Student: An arginine sits on a strand in the middle of this site on 8-oxo-dGTP diphosphatase from Syntrophobacteraceae. How does the binder, a nanobody, meet it?

The target: MEDRDRAKQVTAAILLRGREVFIAQRPPGDRLAFRWEFPGGTVEEGETPEACLKREMEEEFGIQVQVLSFFARSLYRYDHGLIDLQAYRVRWTGGRLQPRVHAAVAWVPISRLDRYDLAPADRPFVQKLRCELDTKRK

The starting nanobody: QVQLVESGGGLVQAGGSLRLSCAASRSDVRLLLMGWYRQAPGKQRELVADITISGRTHYADSVKGRFTIARDNAKNTAYLQMNSLKPEDTAVYYCNAQLDPEGGEQLWGQGTQVTVSS

Predicted complex (target, then binder):
Amino acid sequence: MEDRDRAKQVTAAILLRGREVFIAQRPPGDRLAFRWEFPGGTVEEGETPEACLKREMEEEFGIQVQVLSFFARSLYRYDHGLIDLQAYRVRWTGGRLQPRVHAAVAWVPISRLDRYDLAPADRPFVQKLRCELDTKRK
Amino acid sequence: QVQLVESGGGLVQAGGSLRLSCAASRSDVRLLLMGWYRQAPGKQRELVADITISGRTHYADSVKGRFTIARDNAKNTAYLQMNSLKPEDTAVYYCNAQLDPEGGEQLWGQGTQVTVSS
């Protein structure tokens, strides 16, 4: 039973621009094709989640980011296994946005994230982002 | 329907300790992740600590070394031992969990007030 509960460590970037958040659409032919996600990737052996996220953002989009703080995590059991999706707040510090693997990218108002077909593991981050916005508006 | 039943809050003097508990209303479900968030008036709700079904933990920097999270999977219960409490820890503490059925439903408790007097 321990293999059932072993989770792959995956990172996600919470990249904000005002009241908008950056999301990307998974490519055709991929598992969960065309689902939207907070982009990141699988943590490699010997790599911290923060280092992984910096690497993935450069590889996938050609941008450099600074990892600011842990935001939240979400565990989800897909048909292909359990993932531990660890989201970090990031700041764009350099590079030019050049999506290299995703089908699309978008800057989406947090209030409208429910209109996007997010991957199941990413969905819990919507409510948590909305909670942060509501507090700041006061 | 699965509900989270919270207990253990209250008023304590600075330097004191409290232990929060959060139990699922059913034992026949699996909770992939259990943890606590807290929210003080006028502030963002923030993660305090969480623990996966396999026992992996995460703690906010502000509570590391003072708080310990644990879980009993047979009882679907999580515990947050809060030591060396500070007035800054004053908040409503919300239990949070993710279910292991299809859909990954999130559950929230109703919140437990913790007040730390100076």

Tutor: That is target R73, which forms a salt bridge with binder D50 and lies against binder L33 and T52. Numbering runs sequentially along each chain, without an antibody scheme, and residues are the binder's unless marked as the target's. Every structure and outcome here is a computed prediction, with no laboratory measurement behind it. Each candidate is built on the running best and compared with it.

Student: What happens to affinity with L32→S?

Tutor: Predicted affinity falls sharply. In CDR1, L32 rests against target L75 and L82, and with serine no reliable pose emerges. A small polar side chain probably covers that hydrophobic patch poorly.

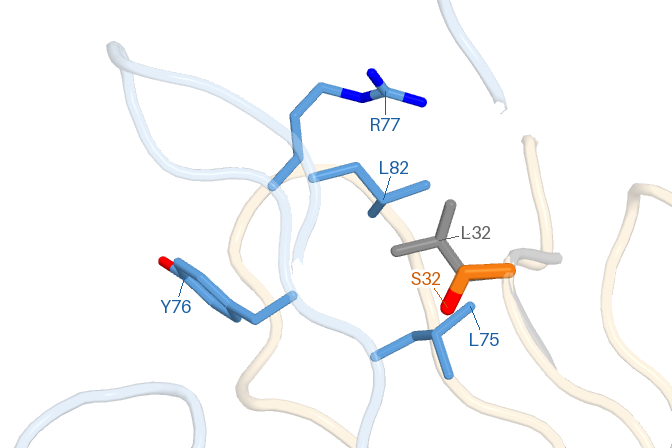
L32→S overlaid on the earlier pose, with the old side chain gray, the new one orange, and target L75, Y76, R77 and L82 blue. Only one of the repeated predictions is pictured each time, with dashes for its possible hydrogen bonds; the discussion ignores those that don't recur across predictions.

Student: Is I53→P deleterious to binding?

Tutor: Yes, severely so in the prediction. I53 in CDR2 touches target D5, while the variant has no dependable placement. Proline may both remove that packing and distort the loop.

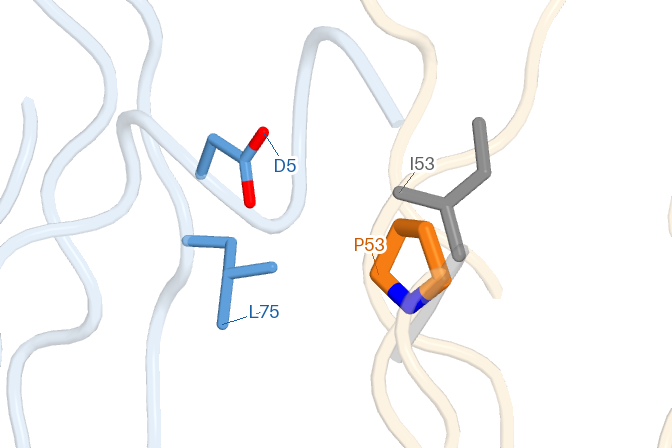
I53→P near target D5 and L75.

Student: Do R30→H and Q106→G together tend to improve or spoil binding?

Tutor: They are predicted to spoil it badly, leaving the pose uncertain. R30 in CDR1 pairs with target D5, and Q106 in CDR3 touches target P124 and hydrogen-bonds to target Q127. Losing either set of contacts could be responsible.

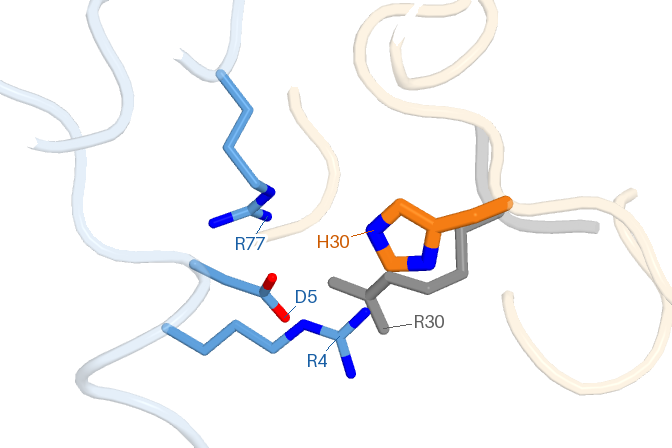
R30→H overlaid near target R4, D5 and R77.

Student: Does G103→M make it bind better?

Tutor: No, it is predicted to bind worse. The backbone of G103 in CDR3 hydrogen-bonds to target Y76, whereas methionine finds no lasting partner. Hydrogen bonds from Y37 to target K128 and from Q98 to target S74 also vanish, and new contacts by L33 and Q44 apparently fail to compensate.

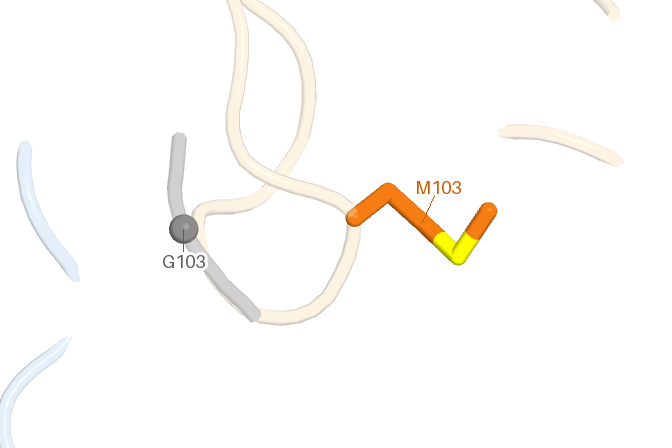
G103→M, with the old binder overlaid on the new pose.

Student: Judge D50→K: does binding drop?

Tutor: Yes, modelled binding drops steeply, with no convincing pose. Lysine puts a positive charge where CDR2 offers an acid to target R73, probably turning attraction into repulsion.

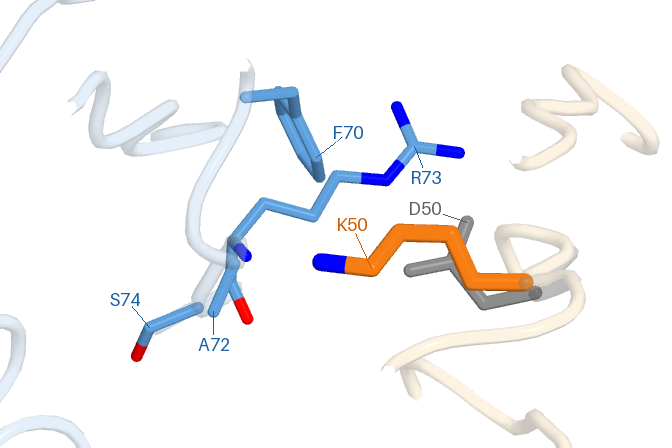
D50→K overlaid near target F70, A72, R73 and S74.

Student: What happens to affinity with R56→N and Q98→F?

Tutor: Computed affinity falls a long way, and the docking becomes unclear. R56 in CDR2 hydrogen-bonds to target Q9 and R73, and Q98 in CDR3 to target S74 and the backbone of target L75. Asparagine is shorter and the phenyl ring cannot make those bonds, so either may contribute.

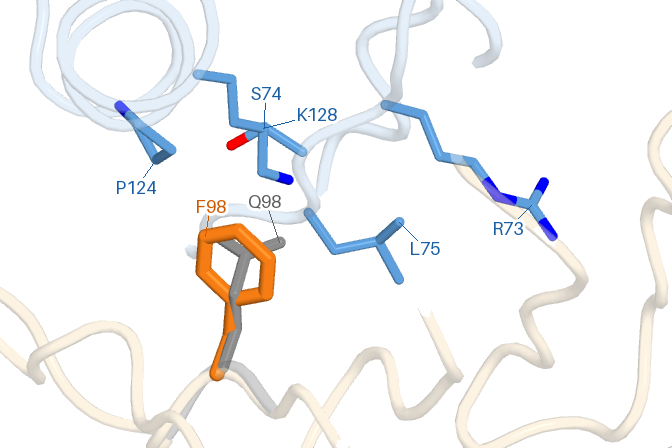
Q98→F overlaid near target R73, S74 and L75.

Student: Is D50→V deleterious?

Tutor: Yes, it is predicted to be very harmful, with no trustworthy pose. Valine removes the charge partner of target R73 without adding repulsion, which suggests that the salt bridge itself matters.

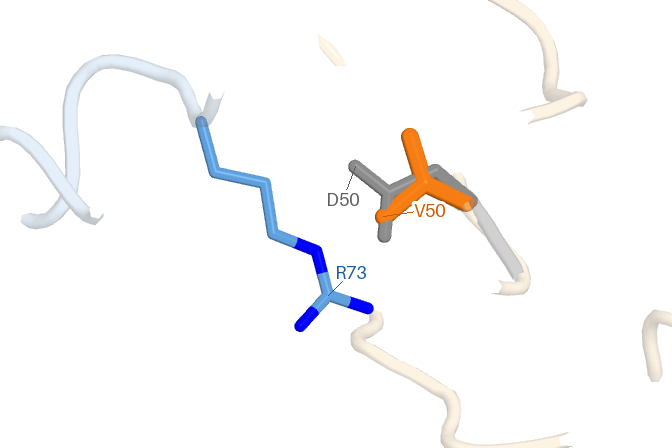
D50→V overlaid beside target R73.

Student: Do L32→D and L33→R improve or spoil binding?

Tutor: They spoil predicted binding severely, and the binder finds no clear position. These CDR1 leucines cover target L75, L82 and R73. An acid against leucines and an arginine beside an arginine both look unfavorable, though their effects cannot be separated.

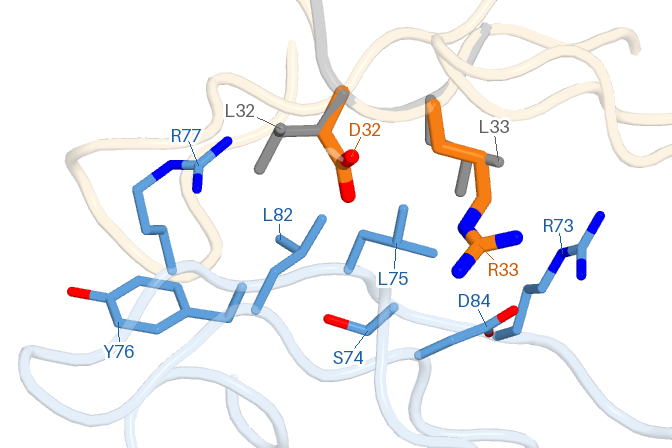
L32→D and L33→R overlaid near target R73, L75 and L82.

Student: Does it bind better with R30→Y and L33→V?

Tutor: No, it is expected to bind far worse, with no settled pose. Tyrosine cannot keep the salt bridge to target D5, and valine may fall short of target R73, which leucine reaches. Either could explain it.

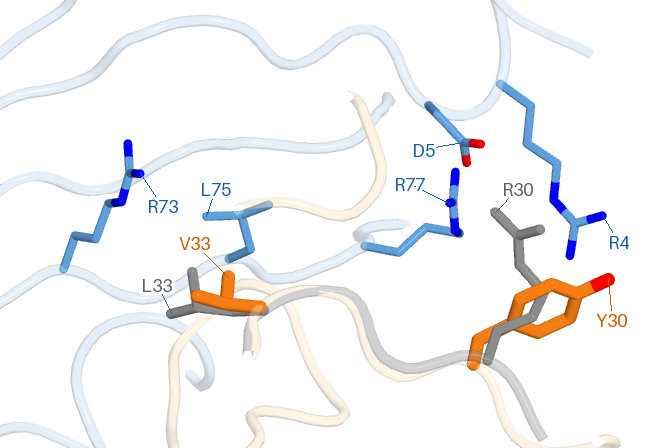
R30→Y and L33→V overlaid near target D5, R73 and L75.

Student: Judge D50→P with T52→S: does binding drop?

Tutor: Yes, predicted binding drops heavily, and the placement is unreliable. Proline removes the acid facing target R73, while serine trims a CDR2 side chain lying against target R73 and L75. The other D50 substitutions suggest that losing the acid could suffice.

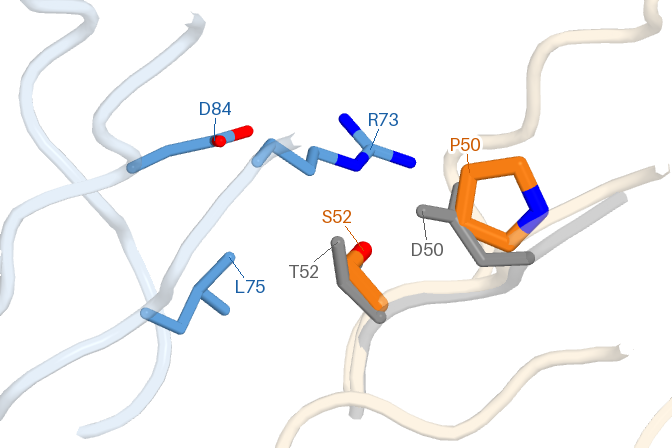
D50→P and T52→S overlaid near target R73, L75 and D84.

Student: What happens to affinity with Q98→L?

Tutor: Modelled affinity falls sharply, leaving no credible pose. Leucine is about glutamine's size but lacks the amide that bonds to target S74 and the backbone of target L75. Polarity therefore seems important against this strand.

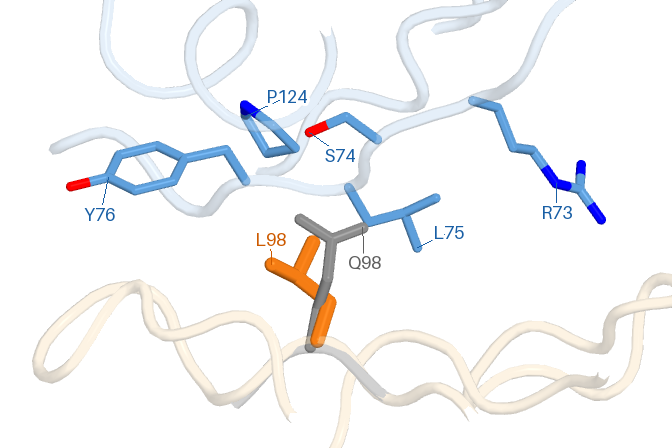
Q98→L overlaid near target S74, L75 and Y76.

Student: Is T52→I deleterious?

Tutor: No, it is predicted to be advantageous, and this becomes the running best. Isoleucine keeps the contacts with target R73 and L75 and also reaches target D84. R56 gains a salt bridge to that aspartate and packing against target Q9, while framework Y37 and Q44 lose contacts around the target helix. A larger nonpolar side chain plausibly fits better against the leucine and the arginine's hydrocarbon stem.

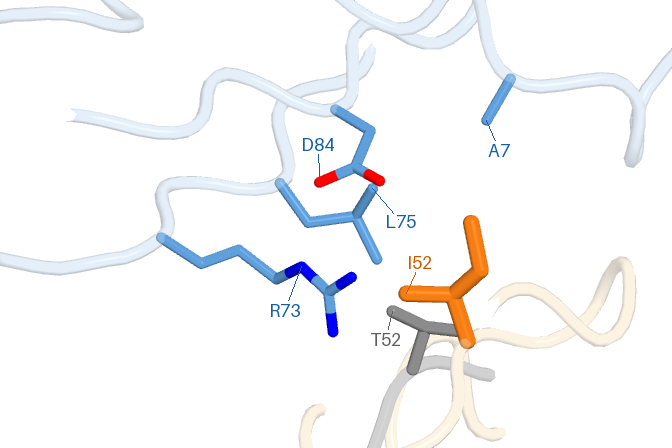
T52→I among target A7, R73, L75 and D84.

Student: Do R56→N and D100→E improve or spoil binding?

Tutor: They spoil it in the prediction. N56 hydrogen-bonds to target R73 but gives up arginine's contacts with target A7, Q9 and D84. In CDR3, E100 keeps the salt bridge to target R77. That points toward position 56, although the pose also shifts and neither substitution is isolated.

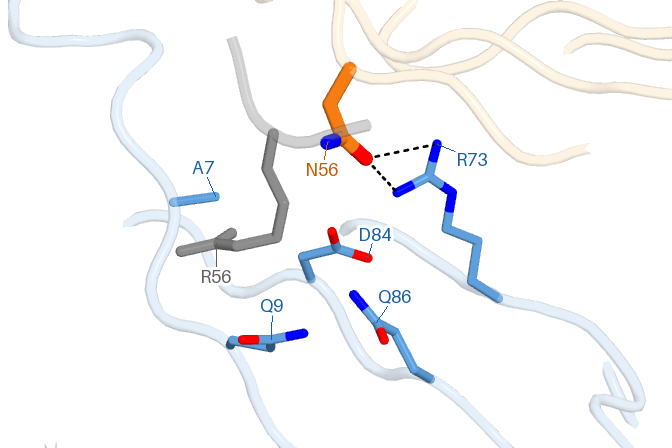
R56→N near target A7, Q9, R73 and D84.

Student: Do R30→D and I53→W make it bind better?

Tutor: No, computed binding is far worse, and the pose is undetermined. Both original residues contact target D5. Aspartate may repel it, despite target R4 and R77 nearby, and tryptophan may crowd it.

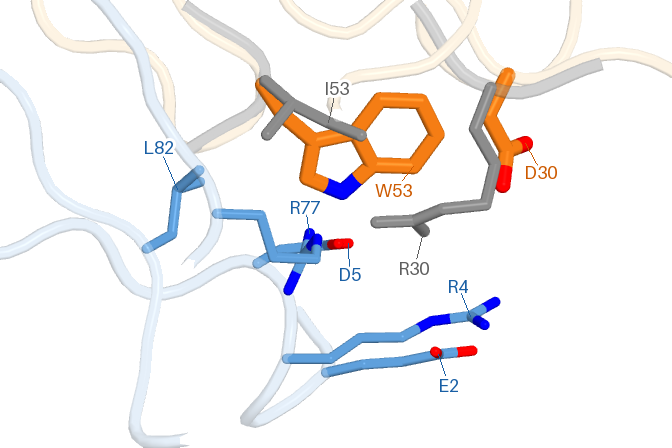
R30→D and I53→W overlaid near target R4, D5 and R77.

Student: Judge L33→Y with G103→P: does binding drop?

Tutor: No, predicted binding climbs, and both join I52 in the running best. Tyrosine lies against target R73 as leucine does, and an aromatic ring can suit arginine's flat, charged end. G103 has no stable contact by this stage, and proline only grazes target Y76, though it may stiffen CDR3. The credit could belong to either.

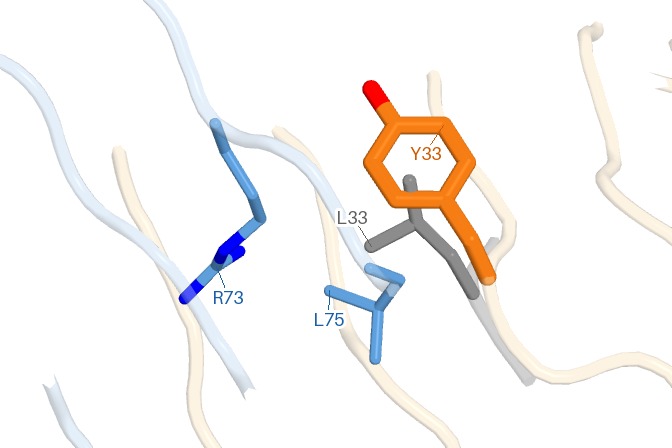
L33→Y beside target R73 and L75.

Student: What happens to affinity with Y33→F and G104→Y?

Tutor: Predicted affinity rises, and both are carried forward. F33 stays against target R73, so the hydroxyl appears dispensable. In CDR3, Y104 meets target Y76, where glycine has no lasting contact. Framework Q44 and L47 pick up target E132 and F70, while I52 and D100 lose some packing. The new aromatic contact is a plausible cause, but it is not isolated.

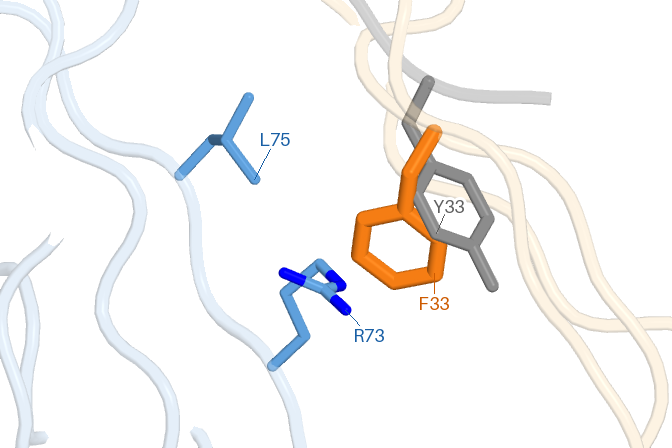
Y33→F beside target R73 and L75.

Student: Is I52→T deleterious?

Tutor: Yes, strongly so in the model, with no reliable pose. Threonine presumably covers target R73 and L75 less well than isoleucine. Yet the starting design docks with threonine, and the contacts do not explain why the penalty is now so large.

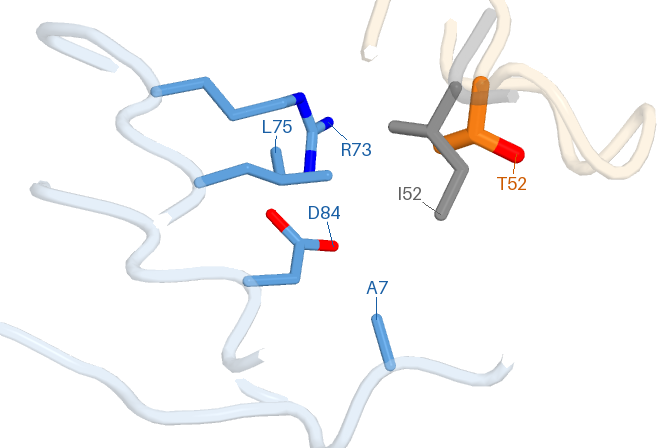
I52→T overlaid near target A7, R73, L75 and D84.

Student: Do Q98→L and D100→E improve or spoil binding?

Tutor: They are predicted to spoil it greatly, leaving the placement in doubt. Q98 bonds to the backbone of target L75, and D100 pairs with target R77. Glutamate keeps the charge, while Q98→L alone is damaging in the starting design, so leucine is the likelier cause.

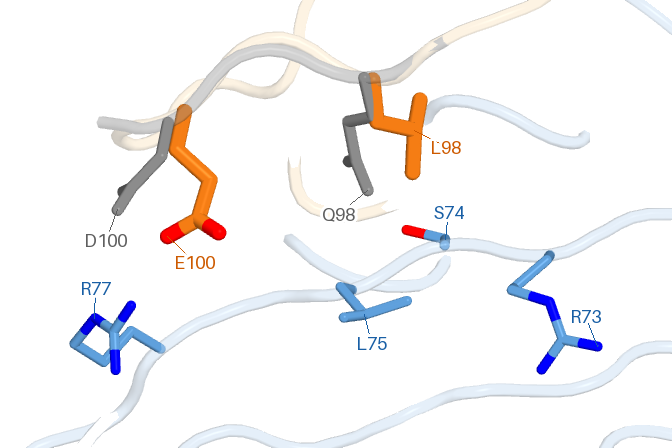
Q98→L and D100→E overlaid near target S74, L75 and R77.

Student: Which design is best overall?

Tutor: The one carrying L33→F, T52→I, G103→P and G104→Y. It is predicted to bind far better than the start, with a confidently modelled interface.

Its sequence: QVQLVESGGGLVQAGGSLRLSCAASRSDVRLLFMGWYRQAPGKQRELVADIIISGRTHYADSVKGRFTIARDNAKNTAYLQMNSLKPEDTAVYYCNAQLDPEPYEQLWGQGTQVTVSS

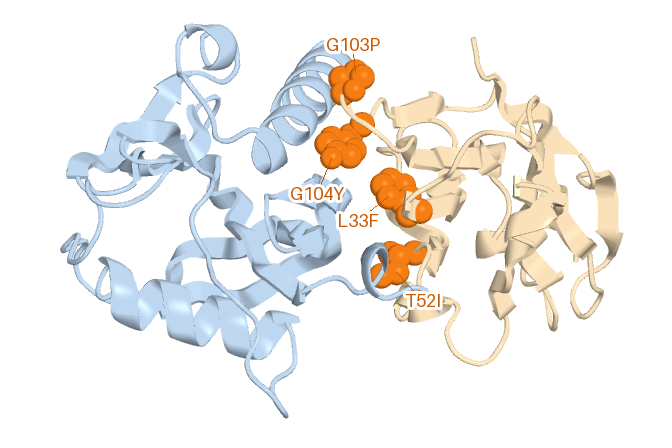
The final complex, with the target pale blue, the binder pale orange and side chains that differ from the start as orange spheres.

Student: What does this target want from a binder?

Tutor: The predictions favor surrounding target R73 with an acid at 50 and isoleucine at 52, while target L75 gets leucine at 32 against its side chain and glutamine at 98 bonded to its backbone. Single substitutions support each of these. Aromatic rings at 33 and 104, facing target R73 and Y76, are favored along with proline at 103, but only on the evidence of paired substitutions. The same caution applies to keeping R30, R56 and D100 as charge partners for target D5, D84 and R77.

The predictions disfavor removing or reversing the charge at 50, making 32 small and polar, returning 52 to threonine, and making 98 hydrophobic. They also weigh against proline at 53 and methionine at 103.